Nanobody design against an Arcicella LytTr domain

The chemical problem at this site is its mixed surface. Beta strands and neighbouring loops put aromatic and aliphatic side chains beside lysines and an arginine, so a binder has to cover greasy patches without leaving charges or backbone polar groups buried and unpaired. The target is a LytTr DNA-binding domain-containing protein from Arcicella, and the binder is a nanobody (VHH).

Target sequence: MNSSTFPVVFVKNNQLLLYKEKLKISISEIILLEAHKNYTCLYICNGKRLVVPKTLKLFEDLLINHKFYRIHRTFLINYAHLKNYNADLGEVYLTQNIKAVASRRRKLDFEVQINYLS

Starting nanobody: QVQLQESGGGLVQAGGSLRLSCAASEHIDDSDDIGWFRQAPGKEREFVAAIYWLAGFTYYADSVKGRFTISRDNAKRTQYLQMSSLKPEDTAVYYCAAAGGYQLLDRESDVDYWGQGTQVTVSS

This is the structural model for those sequences.
């Protein structure tokens, strides 16, 4: 509840802004967001993994117009980093050899969203 | 430039306790995350513990979970690693490590600043 000790997270000019805008991340540099019990981990093109004590839902809402897709309870992926998709296994392959798995519930919605033709 | 200085290392018998301290220069932001790594002779440096101050949690390597506690004294801008139930396998040079805030700090490649290291020797 106490957001006064953690900066508001928001999107401006295709950048994700954290901590009094001291940390600015181009949305195009975000490969994947992964939910953990107490935080969301952002995988960045420079190999860094950022820890933000906010829910994955918050990021899903913030990035709704930026072609990020919630493929699993724990995974929100950036379509711009999608390299390959194995529809039989629900496996998503992203840049930097990052792999994520779509849940059965979310697999079909994802395929519709990206216009996948098997 | 951030400078980190460890203290509190030494020789201790197995089963004993030791507290390491890491003092940071005034150039470290309150949001910076502090961690500890260690390196035993002939081995790669490995993650031990980190405190993610603004995110509000701590994280430990499995090998030390339940025995080590990382904490921070806001007034002194000092981080502590309380080590209990020490084993000979804990013998290593312990390094204080820091990274900019919000960064996961559980790999050497995550670290922006290293301390000089302090020797911990646990005799059997």
């Amino acid at each position: 509840m106490n957001s006064s000790t953690f900066p508001v997270v928001f999107v401006k000019n295709n950048q994700l802004l954290l901590y009094k805008e001291k940390l600015k991340i181009s949305i195009s540099e975000i490969i994947l967001l992964e939910a953990h019990k107490n935080y969301t981990c952002l995988y960045i093109c420079n190999g860094k993994r950022l820890v933000v004590p906010k829910t994955l839902k918050l990021f899903e809402d913030l990035l709704i117009n930026h072609k990020f897709y919630r493929i699993h309870r724990t995974f929100l992926i950036n379509y711009a980093h999608l390299k390959n998709y194995n529809a039989d296994l629900g496996e998503v392959y992203l840049t930097q050899n990052i792999k994520a798995v779509a849940s059965r519930r979310r697999k079909l919605d994802f395929e519709v969203q990206i216009n996948y033709l098997s | 430039q951030v400078q980190l200085q460890e203290s509190g290392g030494g020789l201790v018998q197995a089963g004993g306790s030791l507290r390491l301290s890491c003092a940071a220069s005034e150039h470290i932001d309150d949001s910076d995350d502090i961690g500890w790594f260690r390196q035993a002779p002939g081995k790669e440096r490995e993650f031990v513990a980190a405190i993610y101050w603004l995110a509000g949690f701590t994280y430990y390597a499995d090998s030390v979970k339940g025995r080590f506690t990382i904490s921070r004294d806001n007034a002194k801008r000092t981080q502590y690693l309380q080590m209990s139930s020490l084993k000979p396998e804990d013998t290593a040079v312990y390094y204080c490590a820091a990274a900019g805030g919000y960064q996961l700090l559980d790999r050497e490649s995550d670290v922006d600043y290293w301390g000089q290291g302090t020797q911990v020797t646990v005799s059997s």

All structures here are computed, and every binding outcome is estimated from those models rather than measured. Numbering runs sequentially along each chain, with no antibody scheme.

In the starting model, CDR3 residues Tyr102 and Leu104 form backbone-to-backbone hydrogen bonds with target Val51 and Arg49, respectively. The binder's Asp106 and Asp110 form salt bridges with target Arg49, and its Asp112 with target Lys48. In CDR2, Ala55 rests on target Pro53, and Phe57 on target Tyr39 and Val51. Each round mutates the baseline, meaning the best nanobody so far.

Round 1. Asp33Thr + Ala55Glu + Tyr102Phe gives stronger predicted binding and becomes the baseline. Phe102 keeps the backbone bond to target Val51 and the packing on Tyr19, and now reaches target Leu23 too. Losing the hydroxyl plausibly suits this hydrophobic spot. Glu55 only grazes target Tyr19 and Pro53, and CDR1 position 33 has no stable contact before or after. Phe102 is the likeliest contributor, but its effect is not isolated.

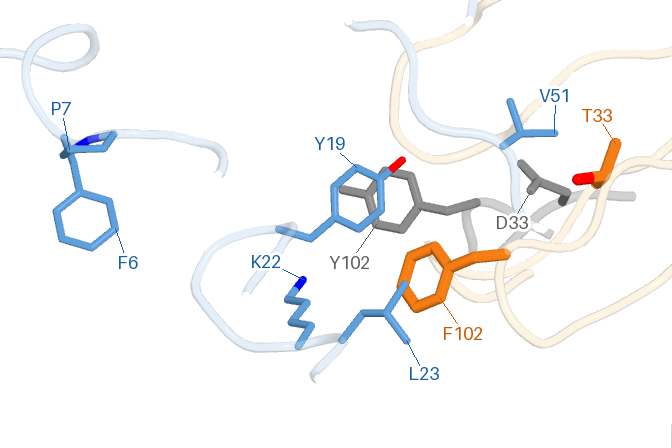
Tyr102Phe and Asp33Thr with target Tyr19, Leu23 and Val51, showing old side chains in gray, new ones in orange and target residues in blue. Dashes in these pictures mark polar contacts in a single prediction; the discussion ignores those that don't recur across predictions.

Round 2. With Phe102Val + Arg107Glu, predicted binding is far weaker, and the baseline stays. No reliable complex emerges, so only the old contacts offer clues. Valine is probably too short to replace a ring spanning target Tyr19 and Leu23. In CDR3, Arg107 lies against target Arg49 despite their like charges, so reversing its charge looks attractive but may sacrifice packing.

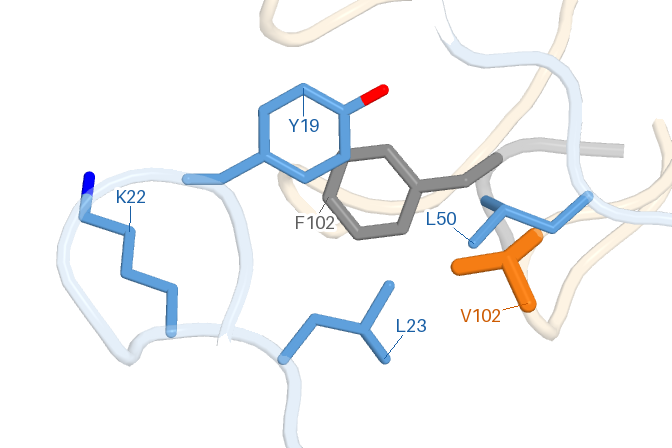
Phe102Val with target Tyr19, Lys22, Leu23 and Leu50.

Round 3. Leu54Ser + Leu104Phe weakens predicted binding and is dropped. In CDR2, Leu54 leans on target Tyr19, whereas the small, polar serine makes no lasting contact. Phe104 retains leucine's backbone bond and its packing on target Tyr39, Arg49 and Val51, and adds Cys41. Either the loss at 54 outweighs that addition, or the ring fits less well than its contacts suggest.

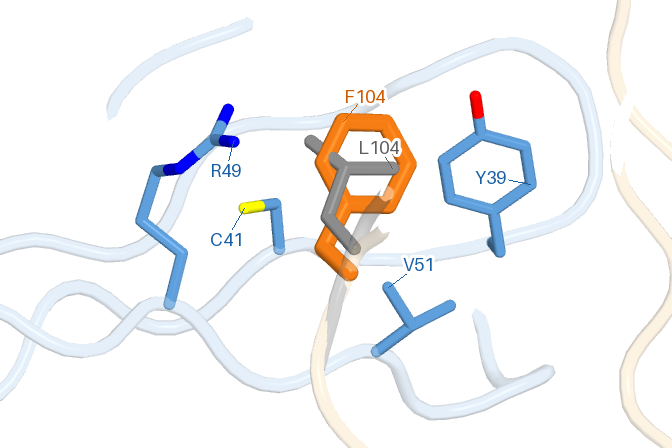
Leu104Phe among target Tyr39, Cys41, Arg49 and Val51.

Round 4. Leu104Tyr + Arg107Asp makes predicted binding much weaker, so neither is kept. The nanobody cannot be placed with confidence. Tyrosine would bring bulk and a hydroxyl to where leucine meets target Tyr39, Arg49 and Val51, while aspartate lacks the long chain that Arg107 lays against target Arg49. Either could be responsible.

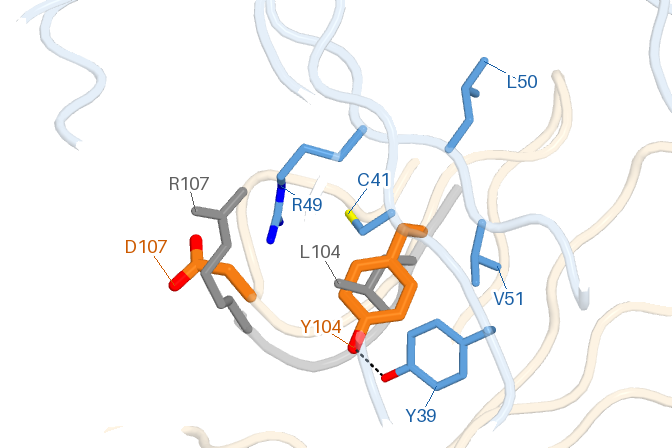
Leu104Tyr and Arg107Asp with target Tyr39, Arg49 and Val51.

Round 5. For Phe102Gly + Gln103Phe + Arg107Leu, predicted binding is far weaker, and the set is discarded. There is no trustworthy bound arrangement to inspect. Glycine removes the ring that covers target Tyr19 and Leu23 and may loosen the backbone paired with Val51. A ring at binder position 103 is unlikely to substitute, since Gln103 contacts a different target residue, Lys48.

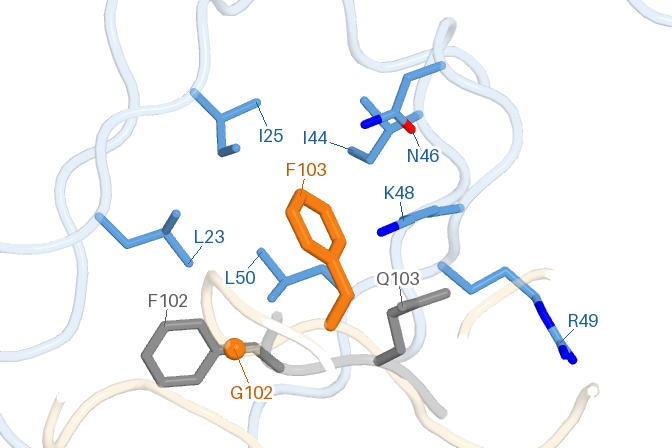
Gln103Phe and Phe102Gly with target Leu23, Lys48, Arg49 and Leu50.

Round 6. Tyr52Lys + Glu55Tyr + Phe57Leu leaves predicted binding about the same, and the baseline holds. All three lie in CDR2. Tyr52 packs against target Tyr19 and hydrogen-bonds to it and to the Val51 backbone, while Lys52 simply rests against target Val51. Tyr55 settles onto target Pro53, and Leu57 keeps target Asn38 and Tyr39 but loses Val51. The gains and losses may cancel, or this loop may be fairly tolerant.

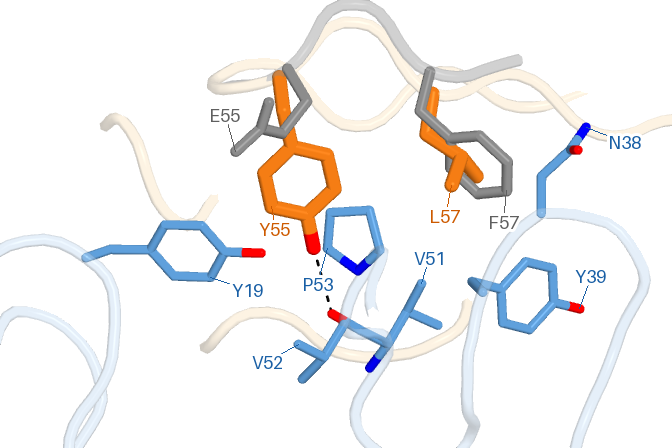
Phe57Leu and Glu55Tyr with target Asn38, Tyr39, Val51 and Pro53.

Round 7. Tyr52Leu + Gly101Asn strengthens predicted binding, and both are carried forward. The mutated residues' own contacts do not explain it: Leu52 gives up tyrosine's hydrogen bonds and only brushes target Val51, and Asn101 in CDR3 skims target Leu50 just as glycine does. Elsewhere, binder Tyr59 gains packing on target Tyr39, and binder Leu104 on target Cys41. A smaller residue at 52 may let its neighbours seat better.

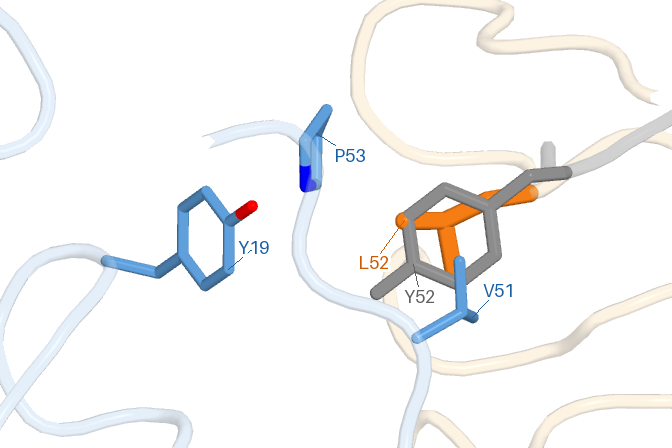
Tyr52Leu beside target Tyr19, Val51 and Pro53.

Round 8. After Asn101Arg + Leu104Arg, predicted binding is weaker, and the baseline is unchanged. Arg101 gains a hydrogen bond to the backbone of target Lys22. Arg104 hydrogen-bonds to target Tyr39 but loses Cys41 and brings positive charge close to target Arg49. Binder Phe57 also leaves target Pro53, and binder Tyr59 leaves target Tyr39. The new hydrogen bonds apparently do not repay the repulsion and lost packing.

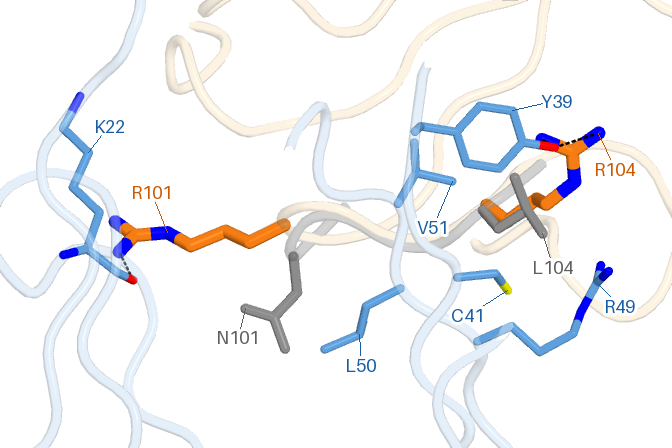
Leu104Arg and Asn101Arg with target Lys22, Tyr39, Cys41 and Arg49.

Round 9. Ala99Val + Glu108Pro + Ser109Glu yields stronger predicted binding and is the new baseline. None of these CDR3 positions has a persistent target contact, before or after. However, binder Leu52 now packs against target Tyr19, and binder Thr58 gains a backbone hydrogen bond to target Asn38. The effect is presumably indirect. Proline and valine restrict backbone motion and could steady the loop, although the contacts cannot establish that.

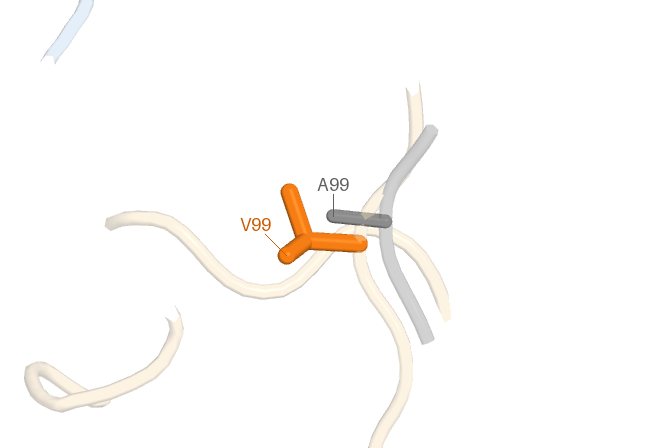
Ala99Val, with no target residue near enough to be drawn.

Round 10. With Glu55Phe + Phe102Leu, predicted binding is much weaker, and the pair is rejected. Phe55 adds target Phe6 and Pro7 to the existing Tyr19 contact. Leu102 keeps its backbone bond and target Leu23 but trades Tyr19 for Phe6 and Leu18. Binder Asp30 picks up target Tyr19, yet binder Leu52, Thr58 and Tyr59 lose their holds on target Tyr19, Asn38 and Tyr39. The new contacts seem to come at the expense of CDR2's fit.

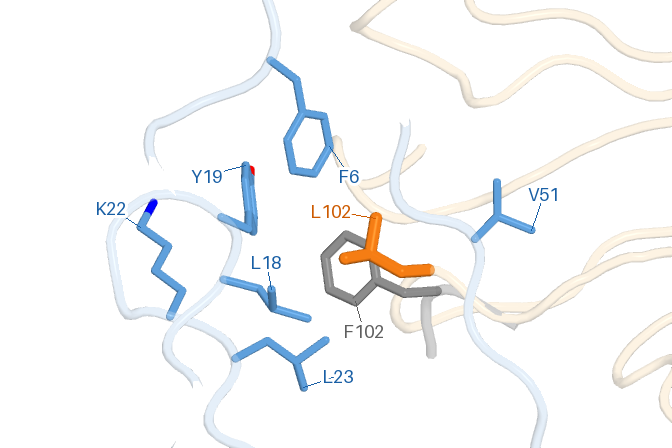
Phe102Leu with target Phe6, Leu18, Tyr19 and Leu23.

Round 11. Thr58His + Tyr59Ala + Leu104Trp leaves predicted binding far weaker and is not kept. His58 loses the bond to target Asn38, and Ala59 hardly reaches target Tyr39. Trp104 retains its backbone bond, but of leucine's packing partners on the target only Val51 remains. Stripping both CDR2 and CDR3 contacts from target Tyr39 is a likely cause.

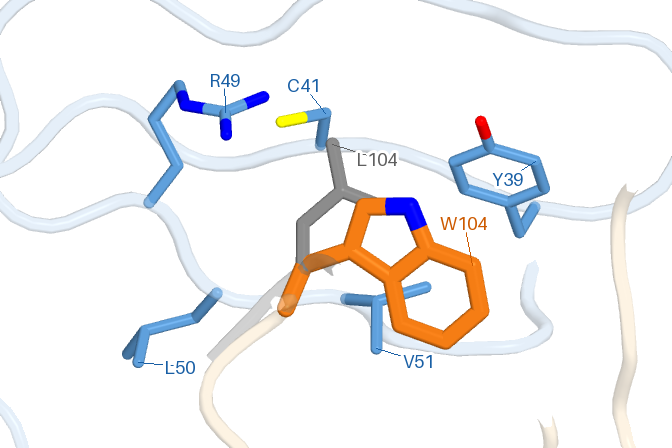
Leu104Trp with target Tyr39, Cys41, Arg49 and Val51.

Round 12. Tyr59Leu + Phe102Ile sharply weakens predicted binding, so the baseline stands. Leu59 still meets target Tyr39. Ile102 keeps the backbone bond and target Leu23 but exchanges Tyr19 for Leu18 and Leu50. Binder Asp30 and Ser31 move onto target Tyr19, while Asp30's salt bridge to target Lys22 disappears, along with the Leu52 and Thr58 contacts gained in round 9. Hydrophobicity alone seems insufficient at 102, where a flat ring may matter.

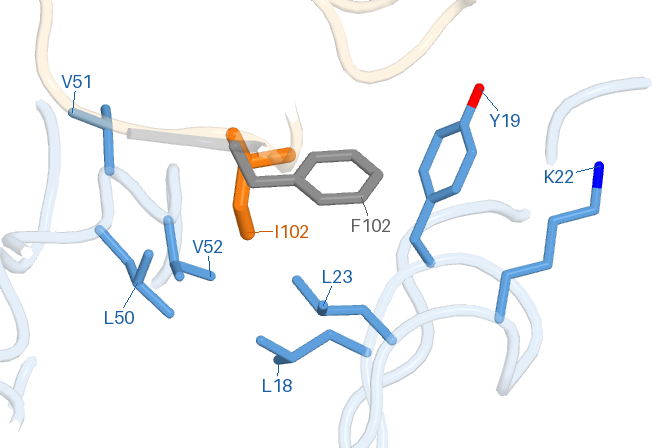
Phe102Ile with target Leu18, Tyr19, Leu23 and Leu50.

Round 13. For Leu54Ile + Asp106Gly + Asp110Gly, predicted binding is far weaker, and none is retained. The glycines abolish the CDR3 salt bridges to target Arg49. Binder Arg107 also stops packing on that arginine, and binder Leu104 loses target Cys41. Ile54 holds target Tyr19 but not Lys22. Lost charge pairing is the most plausible cause, perhaps compounded by a floppier loop. The aspartates may also be what makes the neighbouring arginines tolerable.

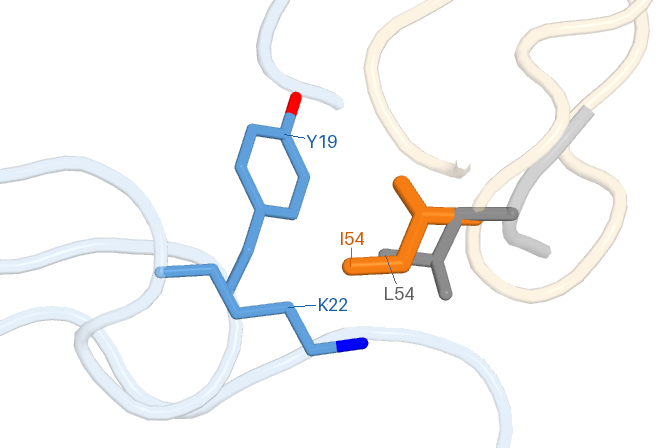
Leu54Ile beside target Tyr19 and Lys22.

Round 14. Leu104Lys + Arg107Glu gives much weaker predicted binding and is set aside. Like arginine in round 8, Lys104 hydrogen-bonds to target Tyr39, loses Cys41 and puts a positive charge beside target Arg49. Glu107 scarcely touches that arginine and forms no salt bridge with it. Binder Tyr59 gains target Val51, but Thr58 loses its bond to target Asn38. An opposite charge probably helps little without the geometry to pair.

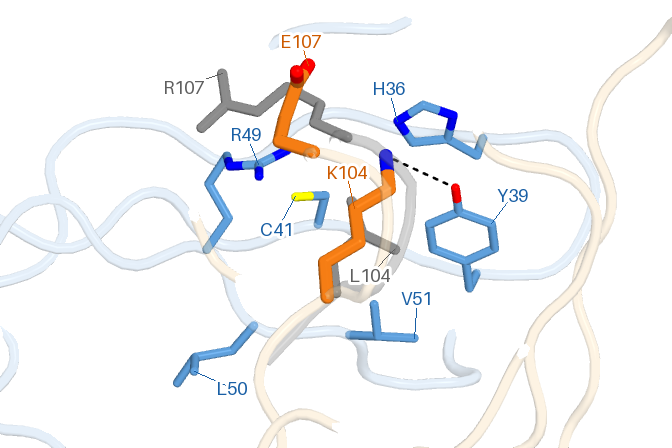
Leu104Lys and Arg107Glu with target Tyr39, Cys41, Arg49 and Val51.

Round 15. With Asp32Tyr + Thr33Ala + Leu104Phe, predicted binding is far weaker, and the baseline remains. The variant has no dependable pose. In the baseline, Asp32 makes no regular target contact and Thr33 only grazes target Val51. Since Phe104 still allows a defined complex in round 3, the CDR1 mutations may add damage by altering loop shape, though the contacts leave this open.

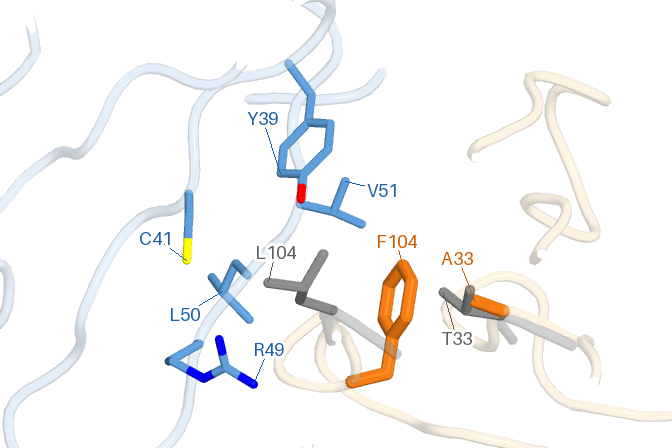
Leu104Phe and Thr33Ala, laid onto the baseline's pose, with target Tyr39, Cys41, Arg49 and Val51.

Round 16. Phe102Lys + Leu104Phe greatly weakens predicted binding and is discarded. The model finds no convincing placement. Both residues that pair with the target backbone change together: lysine would put a charge where the ring meets target Tyr19 and Leu23, close to target Lys22, and phenylalanine may crowd the space that leucine fills.

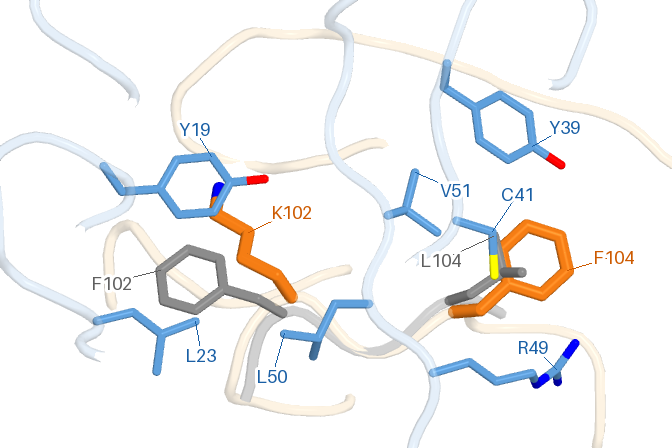
Leu104Phe and Phe102Lys with target Tyr19, Leu23, Tyr39 and Arg49.

Round 17. After Glu55Trp + Tyr59His + Leu104Trp, predicted binding is much weaker, and nothing is carried over. Trp55 leaves target Tyr19 for Phe6, Pro7 and Pro53. His59 has only a glancing contact with target Tyr39, and Trp104 loses target Cys41. The nanobody shifts, breaking the contacts of its Asp30, Leu52 and Thr58 with target Lys22, Tyr19 and Asn38. The bulky indoles may be accommodated only by displacing the rest of the interface.

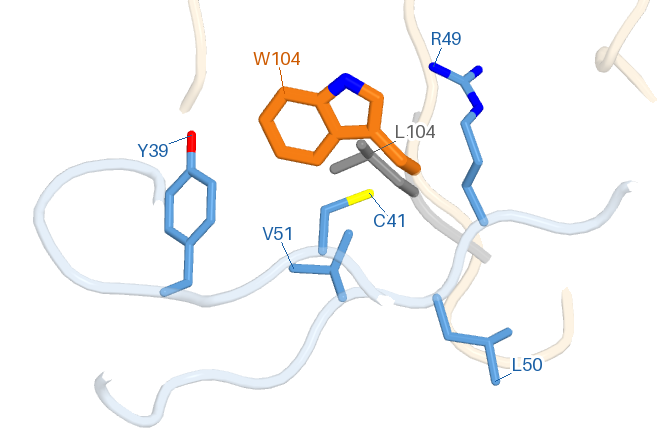
Leu104Trp near target Tyr39, Cys41, Arg49, Leu50 and Val51.

Round 18. Tyr59Thr + Asn101Gly + Phe102Ile makes predicted binding far weaker, leaving the baseline in place. Thr59 loses target Tyr39, and position 101 remains marginal. Ile102 keeps its backbone bond and lies against target Leu23 and Leu50 but, as in round 12, misses Tyr19. Binder Thr58 loses target Asn38, and binder Leu104 loses target Cys41. Removing the rings that meet the target's tyrosines probably explains much of the decline.

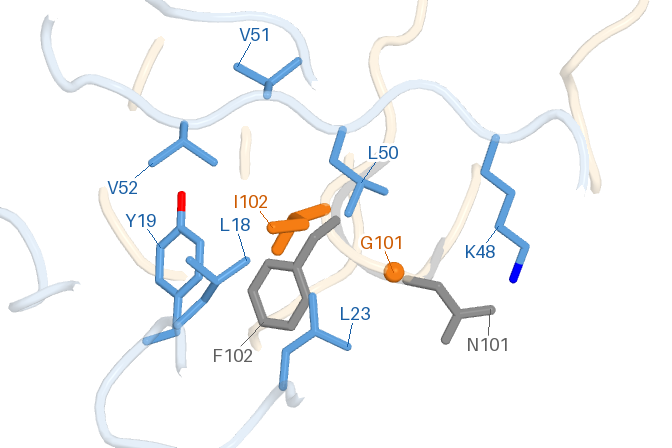
Phe102Ile and Asn101Gly with target Tyr19, Leu23, Leu50 and Val51.

The best design overall is the baseline from round 9, with far stronger predicted binding than the start and a confidently modelled interface. It carries Asp33Thr + Tyr52Leu + Ala55Glu + Ala99Val + Gly101Asn + Tyr102Phe + Glu108Pro + Ser109Glu.

Final nanobody: QVQLQESGGGLVQAGGSLRLSCAASEHIDDSDTIGWFRQAPGKEREFVAAILWLEGFTYYADSVKGRFTISRDNAKRTQYLQMSSLKPEDTAVYYCAAVGNFQLLDRPEDVDYWGQGTQVTVSS

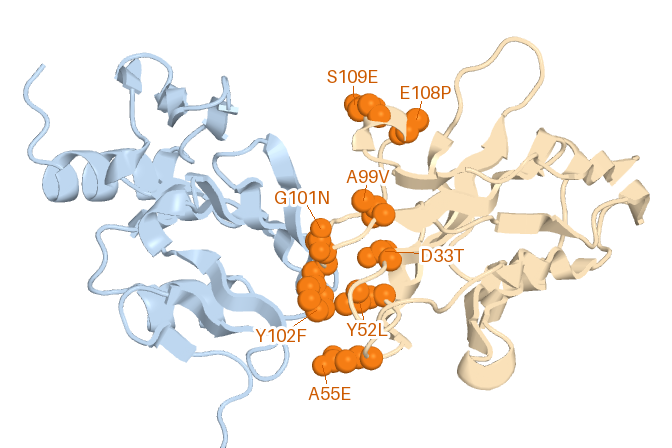
The whole final complex, with the target in pale blue, the binder in pale orange and side chains that differ from the start as orange spheres.

Every round combines mutations, so preferences at single positions are inferences. The predictions favor a CDR3 that pairs its backbone with target Arg49 and Val51 and presents well-fitted hydrophobic side chains. At binder position 102 that means phenylalanine, covering target Tyr19 and Leu23. At 104 it means leucine, nestled among target Tyr39, Cys41, Arg49 and Val51. Aspartates at 106 and 110 supply the negative charge for target Arg49.

Around this core, the predictions favor leucines at binder positions 52 and 54 against target Tyr19, and aromatic residues at 57 and 59 against target Tyr39, though 57 may tolerate leucine. The backbone bond from binder Thr58 to target Asn38 goes with a well-seated CDR2. Binder Asp30 and framework Asp62 pair with target Lys22 and Lys37, although neither is tested by mutation. Loop positions away from the target, such as 99, 108 and 109, also appear to matter.

The predictions argue against aliphatic, tiny or charged residues at binder position 102, aromatic or positive residues at 104, and removal of the acids at 106 and 110. Replacing Arg107 shows no benefit, although it is only tried alongside changes at 102 or 104. Above all, they disfavor gaining a local contact at the cost of the packing around target Tyr19 and Tyr39.